Engineer: The target is a Transposase IS200-like domain-containing protein from unclassified Methanosarcinales, possibly just one domain of it: MEAKTTRSSVFHTNYHIVFCPMYRRKVFKDDIAEYLEQFFKKQVEKKGWMLIAIEVRPDHIHLFIEGIPPITRLSDVVKYLKGTSGLSLFRVFPKLRRQFRKGRIWSRNYYVGTAGEVSSETIKRYIERV
The starting antibody Fv, with its heavy (H:) and light (L:) chains each numbered sequentially, is: VH: QVQLVQSGSELKKPGASVRISCKASGYDFTDYNINWVRQAPGQGLEWMGWINPDTGKPTYAQAFTGRFVFSLDTSVNTAYLQINSLEAGDTAVYYCARSFEGLKDVLAYWGQGTLVTVSS VL: QSALTQPPSASGSPGQSVTISCTGTSSDVGGGAYFSWYQQHPGSAPKLIIYENSLRRSGVPDRFSGSKSGNTASLTVSGLQAEDEADYYCSSETSSKKVVFGGGTKLTVL

The predicted pose of the binder on its target:
Amino acid sequence: MEAKTTRSSVFHTNYHIVFCPMYRRKVFKDDIAEYLEQFFKKQVEKKGWMLIAIEVRPDHIHLFIEGIPPITRLSDVVKYLKGTSGLSLFRVFPKLRRQFRKGRIWSRNYYVGTAGEVSSETIKRYIERV
Amino acid sequence: QVQLVQSGSELKKPGASVRISCKASGYDFTDYNINWVRQAPGQGLEWMGWINPDTGKPTYAQAFTGRFVFSLDTSVNTAYLQINSLEAGDTAVYYCARSFEGLKDVLAYWGQGTLVTVSS
Amino acid sequence: QSALTQPPSASGSPGQSVTISCTGTSSDVGGGAYFSWYQQHPGSAPKLIIYENSLRRSGVPDRFSGSKSGNTASLTVSGLQAEDEADYYCSSETSSKKVVFGGGTKLTVL
């Protein structure tokens, strides 16, 4: 419950967040991609934030989120989104465990930046290093 | 695209049998249960049961443990509902539906329905 | 004797909000059940609109929302439009791991 986040216009910064699955496996297709789009929309809304856009590619995800309070650690945002989605993906798509036998879907790395400040080449290099 | 395409309508007499097909495409057929749902004219939805295409094992709702038989042919990605000893009360639209992989009770994709009419 | 009880009808005027309830009323529906909602227009197959109590299926407008309190699920349709006139069914998993549907609610847009 974030009543005080609804009182401030200072939370209009748009963050660009990118996750990759372990080993860049190409798993986010079809039903899995559709589910992730709706799941992340719900999880972002639960925090009082706004999901401006989401792009699900087979081996990475772009999230564009507005309304995160400036005092909030972005590492905590990432941990929340990865943690809740990882548990939910294994429950809804149990066969994903065959490709992620150590129980982690998401790689530990992530990218976070303010939208419009970072080139697509920088993001491409992040994705390629996973 | 996930699709479930059902066979055409059937007009049958009491005592006959009917077999409805449900051909699946756009996904790995063995990954998802195929459910059967009945809707009598002007009535609500009734879950009849499902079949697990990986094991071939059917599960029936209690009301459908007799004359109703689920089967499948994985070589053509098709599930079947056979209704034996048809009664007038079997007149209904029969739907096949596919669940999510891990949410087996959540019917994510539906066939167009097959009307079976049983009359003398 | 459905394990899920819905009102047989509901109505609202365009632009209003309508809430349809679905209550588990027997031992066949566990207290921690997850609910789904289906929309069915006349002559068409049902369509999944809400699952896991509150997740919206892709392509379903934001004005459809789901929630749960105890053994009662609620589907709320805000900003009611003429195309929302349809039958709505809730469903859940029974304690024996089978599926049950509610009796359905005919939503009329006045």
């Amino acid at each position: 419950m974030e009543a005080k986040t609804t009182r401030s216009s200072v939370f209009h910064t748009n963050y660009h967040i990118v996750f990759c699955p372990m080993y860049r496996r190409k798993v986010f297709k079809d039903d899995i991609a559709e589910y992730l789009e709706q799941f992340f929309k719900k999880q972002v809304e639960k925090k009082g934030w706004m999901l401006i856009a989401i792009e699900v590619r087979p081996d990475h995800i772009h999230l564009f989120i507005e309304g995160i309070p400036p005092i909030t650690r972005l590492s905590d945002v990432v941990k929340y989104l990865k943690g809740t989605s990882g548990l939910s993906l294994f429950r809804v798509f149990p066969k994903l465990r065959r490709q992620f036998r150590k129980g982690r879907i998401w790689s530990r790395n992530y990218y976070v930046g303010t939208a419009g400040e970072v080139s697509s080449e920088t993001i491409k290099r992040y994705i390629e290093r996973v | 695209q996930v699709q479930l395409v059902q066979s055409g309508s059937e007009l049958k007499k009491p005592g006959a049998s009917v077999r409805i097909s449900c051909k699946a495409s756009g996904y790995d057929f063995t990954d998802y249960n195929i459910n059967w749902v009945r809707q009598a004219p002007g009535q609500g939805l009734e879950w009849m049961g499902w079949i697990n295409p990986d094991t071939g094992k059917p599960t029936y709702a209690q009301a459908f443990t007799g004359r109703f038989v689920f089967s499948l042919d994985t070589s053509v990605n098709t599930a079947y509902l056979q209704i034996n000893s048809l009664e007038a009360g079997d007149t209904a639209v029969y739907y096949c539906a596919r669940s999510f992989e891990g949410l087996k009770d959540v019917l994510a994709y539906w066939g167009q329905g097959t009307l079976v009419t049983v009359s003398s | 004797q459905s394990a899920l009880t819905q009102p047989p009808s509901a109505s609202g005027s365009p632009g209003q909000s309508v809430t349809i309830s679905c209550t588990g009323t027997s031992s066949d529906v566990g207290g921690g059940a997850y609910f789904s909602w289906y929309q069915q227009h006349p002559g068409s197959a049902p369509k999944l609109i809400i699952y896991e109590n509150s997740l919206r299926r892709s392509g379903v407008p934001d004005r459809f929302s789901g929630s749960k309190s105890g053994n009662t699920a609620s589907l709320t349709v805000s900003g009611l439009q003429a195309e929302d006139e349809a039958d709505y069914y809730c469903s859940s998993e029974t304690s024996s791991k089978k599926v049950v549907f509610g009796g359905g609610t005919k939503l009329t847009v006045l």

Analyst: The structures are models, so every effect on binding is a prediction rather than a measurement.

Engineer: Take H:E101R/H:Y109H, both in CDR-H3. H:E101 lies against target F93, P94 and K95 and hydrogen-bonds to the K95 backbone, while H:Y109 hydrogen-bonds to target D31. Would this mutant bind less well than the starting parent?

Analyst: Yes, far less well by prediction, so the parent stays. The model cannot place the mutant reliably. Arginine beside target K95 may be repelled, and the shorter histidine may miss D31, but their effects can't be separated.

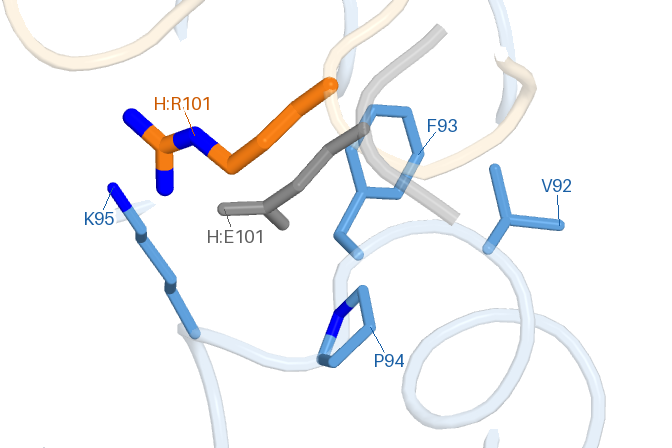
H:E101R beside target V92, F93, P94 and K95, with the old side chain gray, the new one orange and target residues blue. The close-ups each come from a single predicted structure, whose polar contacts are dashed; only those that persist from model to model count as bonds in the text.

Engineer: In L:Y34R/L:E52D, the CDR-L1 tyrosine has no steady target contact, and the CDR-L2 glutamate forms a salt bridge with target R91. What is the net effect on binding?

Analyst: A predicted gain, making this the parent. L:D52 keeps the bridge, and L:R56 gains one with target E45, which may help. L:R34 sits near the like-charged R91, so its own contacts don't explain the improvement.

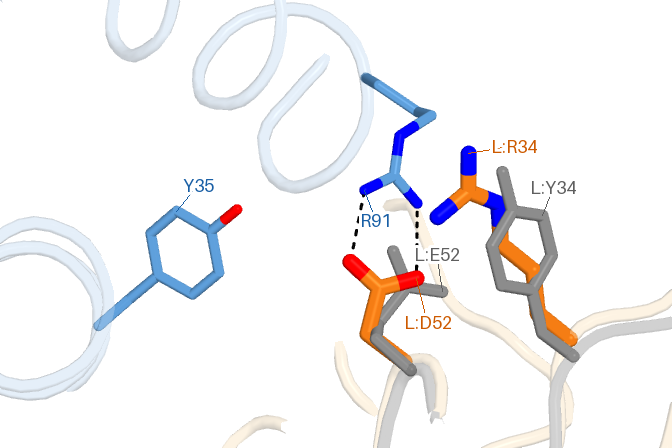
L:Y34R and L:E52D with target Y35 and R91.

Engineer: H:G102 in CDR-H3 makes a backbone-to-backbone hydrogen bond with target V92, and framework residue L:Y51 rests on target Y35. Does H:G102Y/L:Y51V improve affinity?

Analyst: No, predicted affinity drops sharply, and no dependable binding arrangement emerges. With the backbones so close, there may be no room for a ring at H:102, while valine probably covers less of Y35.

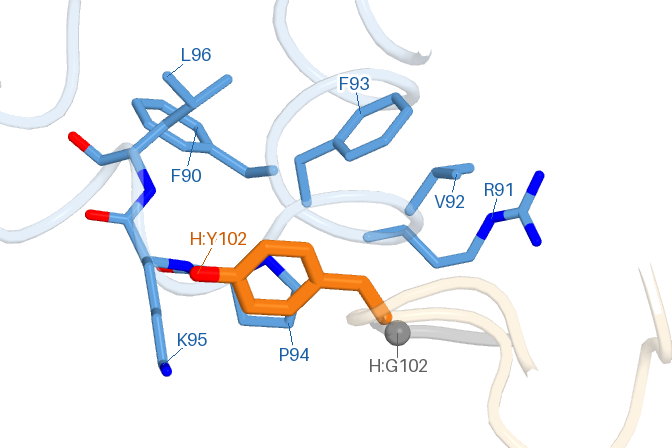
H:G102Y laid onto the parent's pose, near target R91, V92, F93 and P94.

Engineer: Consider H:T30Q/H:E101M. H:T30 in CDR-H1 just grazes target K95, and H:E101 lies along F93 to K95. Would binding be weaker?

Analyst: Yes, it is predicted to be weaker. H:Q30 makes no steady contact, and H:M101 retains only F93. The salt bridge from H:D31 to target K95 goes, as do the hydrogen bonds from H:G102 and H:Y109. Methionine cannot replace glutamate's polar hold, which may loosen its neighbors too.

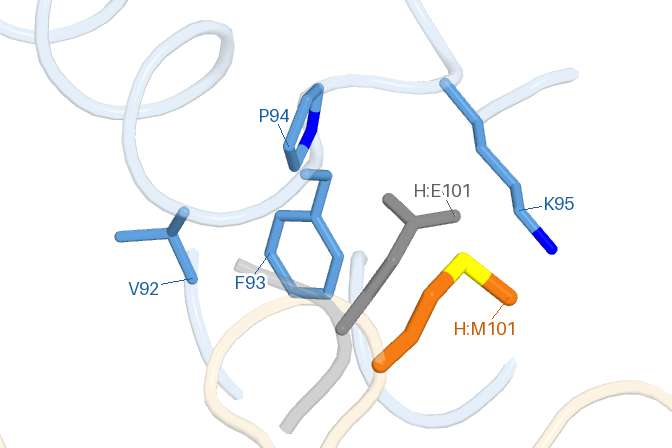
H:E101M with target V92, F93, P94 and K95.

Engineer: H:T30D/L:L55D changes that same threonine and a CDR-L2 leucine nestled against target Y35 and K42. What is the net result?

Analyst: A large predicted loss, with the complex left uncertain. Aspartate might seem a good partner for a lysine, but the leucine probably supplies nonpolar contact with the tyrosine ring and the lysine's hydrocarbon stem. A short, charged group would do that poorly, though H:T30D may contribute too.

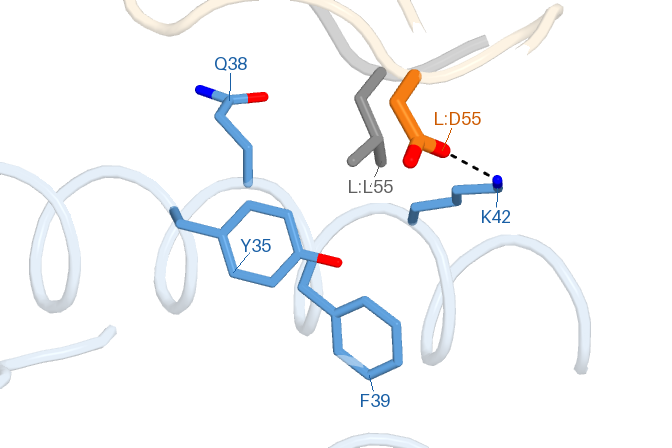
L:L55D with target Y35, Q38, F39 and K42.

Engineer: H:L103 in CDR-H3 leans on target V92, and L:R34 is near target R91. Does H:L103K/L:R34Y raise affinity?

Analyst: No, computed affinity falls steeply, and the model finds no convincing fit. Lysine brings a charge to a nonpolar contact close to R91, a plausible cost. The other mutation undoes part of the earlier gain, so it may matter as well.

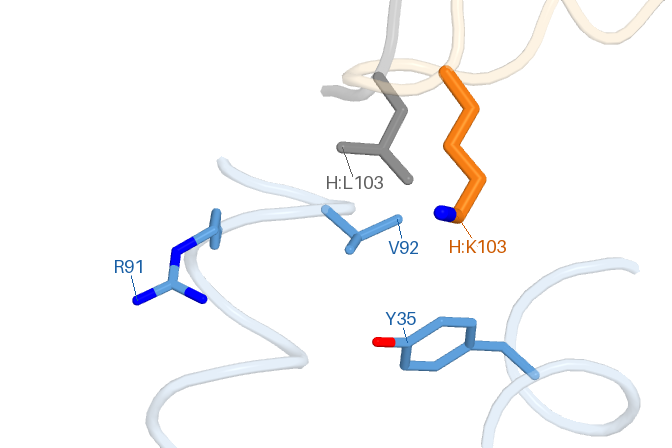
H:L103K with target Y35, R91 and V92.

Engineer: H:G102A/L:Y51F adds a methyl to the glycine bonded to target V92 and removes the hydroxyl from the tyrosine on target Y35. Would it bind less well?

Analyst: Yes, much less well in the prediction. H:A102 keeps the backbone bond and touches V92 and P94, and L:F51 still meets Y35. However, H:E101 loses its contact with F93 and P94, and H:D31 its bridge to K95. Even a methyl may displace the loop, although the missing hydroxyl could also count.

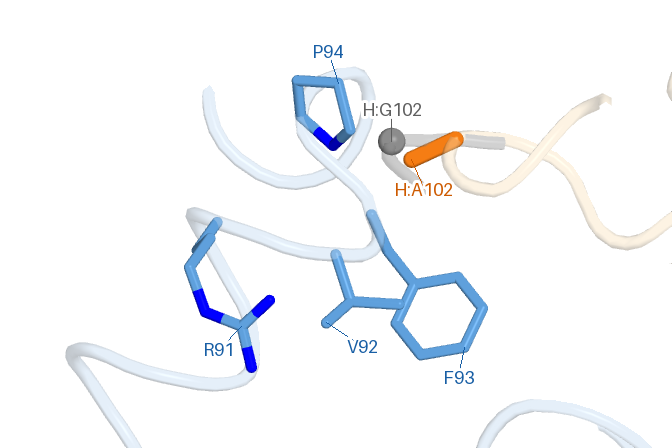
H:G102A with target R91, V92, F93 and P94.

Engineer: In H:F100V/L:L55W, the CDR-H3 phenylalanine has no steady target contact, and the leucine lies against target Y35 and K42. How does binding change overall?

Analyst: The prediction is a large loss, with no trustworthy placement. Tryptophan may be too bulky against that helix, suggesting that size matters alongside nonpolar character. Valine could also alter the shape of CDR-H3.

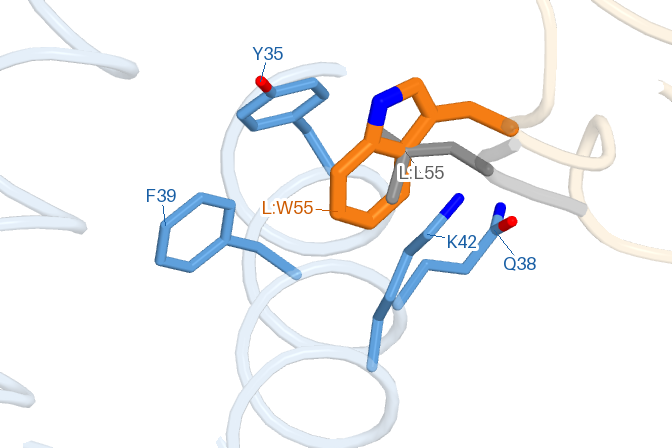
L:L55W with target Y35, Q38, F39 and K42.

Engineer: H:F100Y/L:D52E changes the same phenylalanine and lengthens the acid paired with target R91. Does affinity improve?

Analyst: No, predicted affinity is about steady, so the parent stays. H:Y100 reaches target V92 and F93, and L:E52 keeps the bridge. Either acid seems able to serve R91, and the added ring contacts bring no evident net benefit.

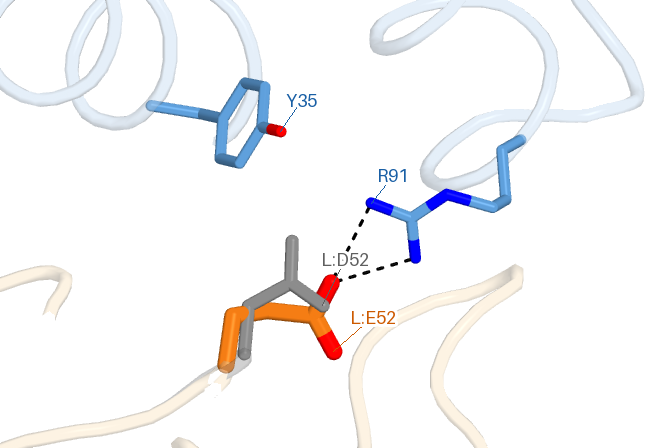
L:D52E with target Y35 and R91.

Engineer: L:Y51 rests on target Y35, and L:S58 in CDR-L2 touches target E34. Would L:Y51L/L:S58L bind more weakly?

Analyst: Yes, the model expects weaker binding. L:L58 still touches E34, but L:L51 only skims Y35. On the heavy chain, H:D31 and H:E101 lose their polar links to target K95. Leucine may be a poor substitute for the broad ring, letting the binder shift.

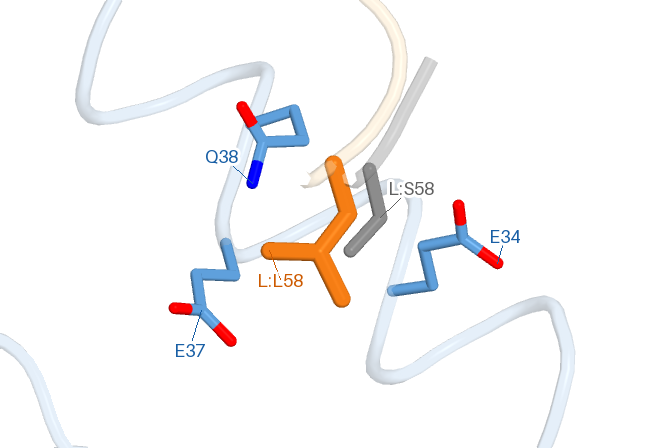
L:S58L with target E34, E37 and Q38.

Engineer: H:Y109 hydrogen-bonds to target D31, while L:R56 in CDR-L2 bridges to target E45 but sits near the positive K41. What is the net effect of H:Y109R/L:R56L?

Analyst: Essentially none is predicted, and the parent is unchanged. H:R109 has no steady contact, L:L56 brushes target E34 and Q38, and L:D62 loses its bridge to K41. L:L55 gains contact with Q38. The lost polar links may be dispensable, or offset by relief of the repulsion.

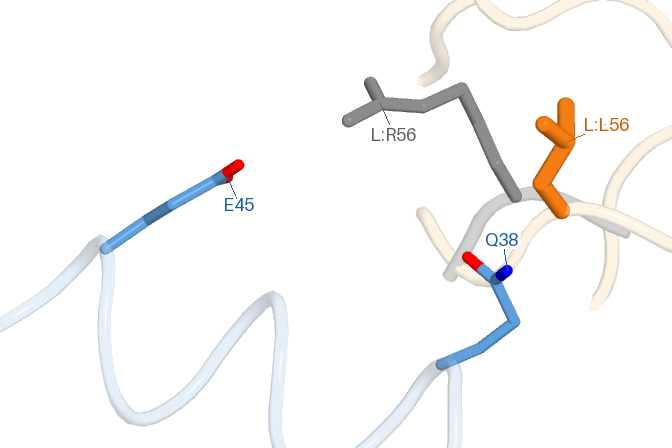
L:R56L with target Q38 and E45.

Engineer: In the parent, H:Y32 of CDR-H1 hydrogen-bonds to target D31, and L:R57 of CDR-L2 forms a salt bridge with target E34. Does H:Y32H/L:R57K improve affinity?

Analyst: Yes, predicted affinity improves, and this becomes the parent. Both new residues only lightly touch those partners, and the polar links to target K95 are lost. Meanwhile H:F100 settles against target D31, E34 and Y35. The smaller side chains may allow that repacking, but neither can be credited alone.

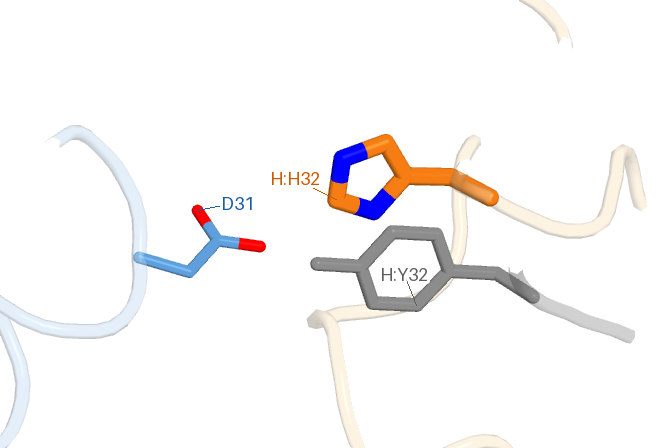
H:Y32H with target D31.

Engineer: H:G102 now just grazes target V92, as L:K57 does E34. Would H:G102L/L:K57T bind less well?

Analyst: Yes, the predicted loss is large, and the mutant has no well-defined position on the target. Tyrosine, alanine and leucine at H:102 all accompany large losses. That suggests the loop needs glycine's small size or backbone freedom, though each comes with another mutation.

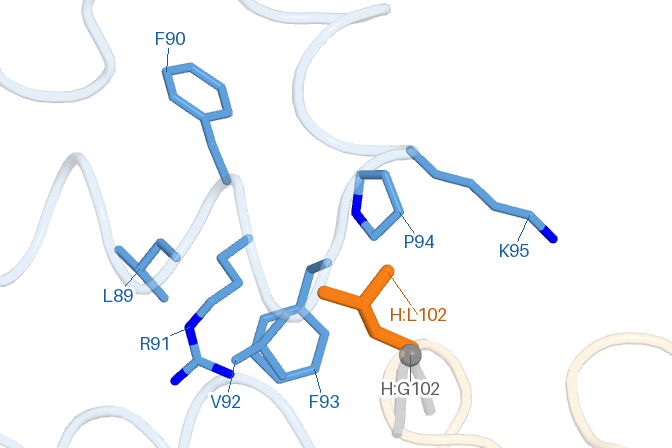
H:G102L laid onto the parent's pose, near target R91, V92, F93 and P94.

Engineer: H:F100 contacts target D31, E34, Y35 and F93. H:E101 now touches F93 and the like-charged D31, bonding to the latter through its backbone. What does H:F100H/H:E101L do on balance?

Analyst: No net effect is predicted, so it isn't kept. H:H100 retains D31 and F93. H:L101 keeps the backbone bond, which needs no particular side chain, and touches target D31, I32 and F93. With the K95 bond already absent in this parent, the glutamate may have less to lose than when methionine replaced it.

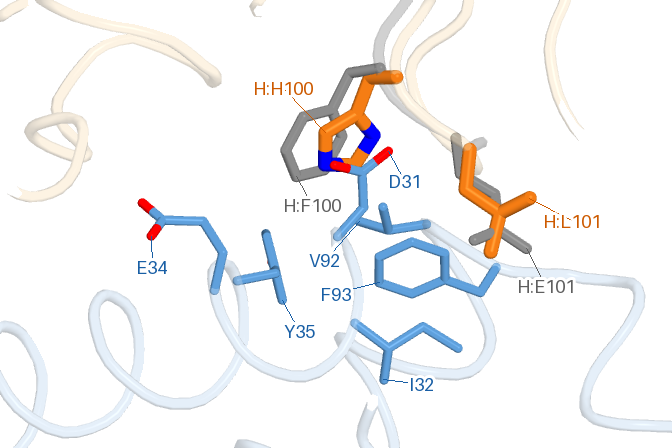
H:F100H and H:E101L with target D31, I32, E34, Y35, V92 and F93.

Engineer: H:F100Y/H:E101R changes the same pair lying against target D31 and F93. Is affinity higher?

Analyst: No, it is predicted to be far lower. H:Y100 hydrogen-bonds to the D31 backbone, but H:R101 ends up near the positive K95, and L:Y51 and L:S58 lose hydrogen bonds to target E34. Tyrosine was tolerated in an earlier parent, while both mutants carrying this arginine fare badly, so charge repulsion is the likelier cause.

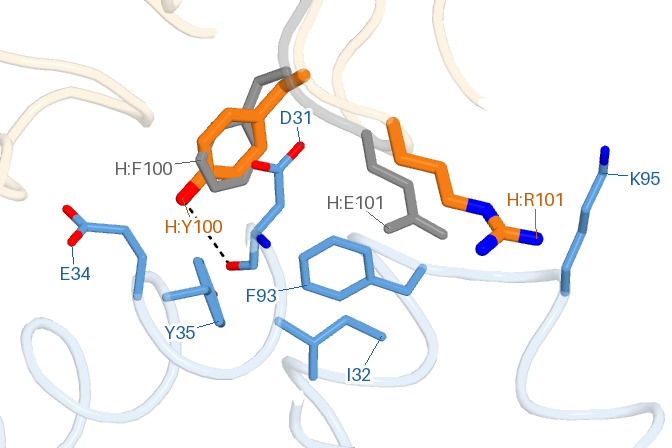
H:F100Y and H:E101R with target D31, E34, Y35, F93 and K95.

Engineer: H:A108 in CDR-H3 has no steady target contact, while L:D52 bridges to target R91 and hydrogen-bonds to Y35. Would H:A108L/L:D52E weaken binding?

Analyst: No, it is predicted to bind better and becomes the parent. L:E52 keeps the bridge, and H:L108 just reaches target D31. H:F100 moves from E34 and Y35 toward V92, H:E101 regains P94, and H:D31 pairs with K95 again. Leucine may reseat the loop, though its effect isn't isolated.

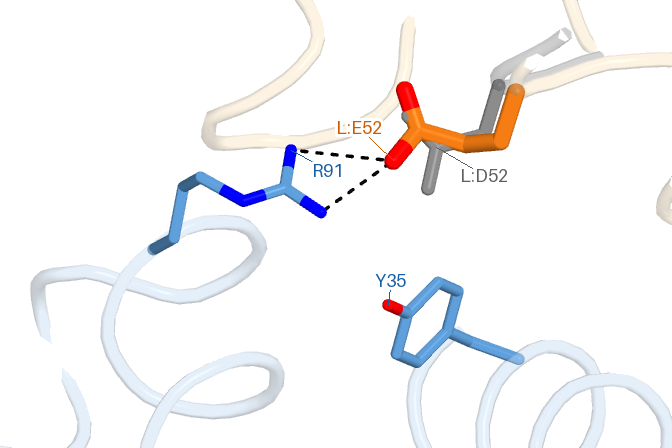
L:D52E with target Y35 and R91.

Engineer: H:T30 is at the fringe of target K95, and H:F100 now lies against target D31, V92 and F93. What is the net effect of H:T30S/H:F100K?

Analyst: A large predicted loss, without a reliable model of the complex. Serine is the milder change, so I suspect the lysine, which puts a flexible, charged chain where a ring met nonpolar residues.

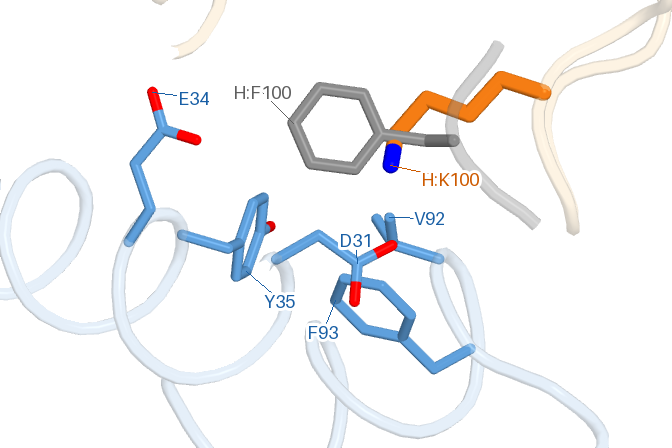
H:F100K with target D31, E34, Y35, V92 and F93.

Engineer: Which design is best overall?

Analyst: The one carrying H:Y32H/H:A108L/L:Y34R/L:R57K, with L:52 back at glutamate. It is predicted to bind far better than the start, with a confidently modeled interface: VH: QVQLVQSGSELKKPGASVRISCKASGYDFTDHNINWVRQAPGQGLEWMGWINPDTGKPTYAQAFTGRFVFSLDTSVNTAYLQINSLEAGDTAVYYCARSFEGLKDVLLYWGQGTLVTVSS VL: QSALTQPPSASGSPGQSVTISCTGTSSDVGGGARFSWYQQHPGSAPKLIIYENSLRKSGVPDRFSGSKSGNTASLTVSGLQAEDEADYYCSSETSSKKVVFGGGTKLTVL

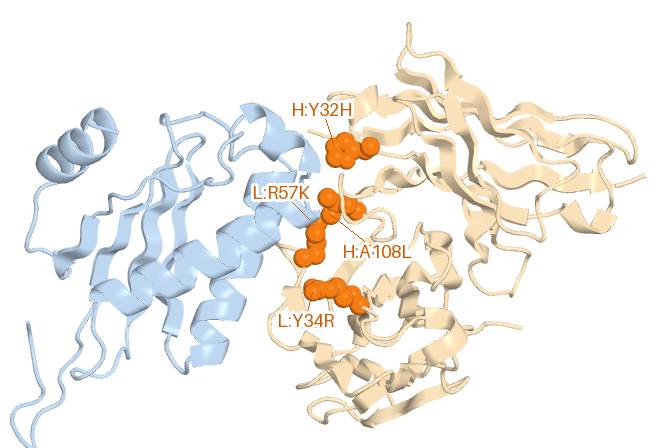
The final complex, with the target pale blue, the binder pale orange and side chains that differ from the start as orange spheres.

Engineer: What does this target want from a binder?

Analyst: At target V92 to K95, the predictions favor a close-fitting CDR-H3: a ring at H:100, glutamate at H:101, glycine at H:102 for the backbone bond, and nonpolar leucine at H:103. They favor complementary charges nearby, with H:D31 facing target K95, an acid at L:52 facing R91, and H:R98 facing target D31.

Along the target helix from E34 to K42, they favor tyrosine at L:51, covering Y35 and bonding to E34, leucine at L:55, and serine at L:58 as another hydrogen-bond partner for E34. The best design also has histidine at H:32, leucine at H:108, arginine at L:34 and lysine at L:57, though their individual value is unknown.

They disfavor positive charge at H:100, H:101 or H:103, any side chain tried at H:102, and an acid or bulky ring at L:55. Because the mutations come in pairs, these preferences remain inferences.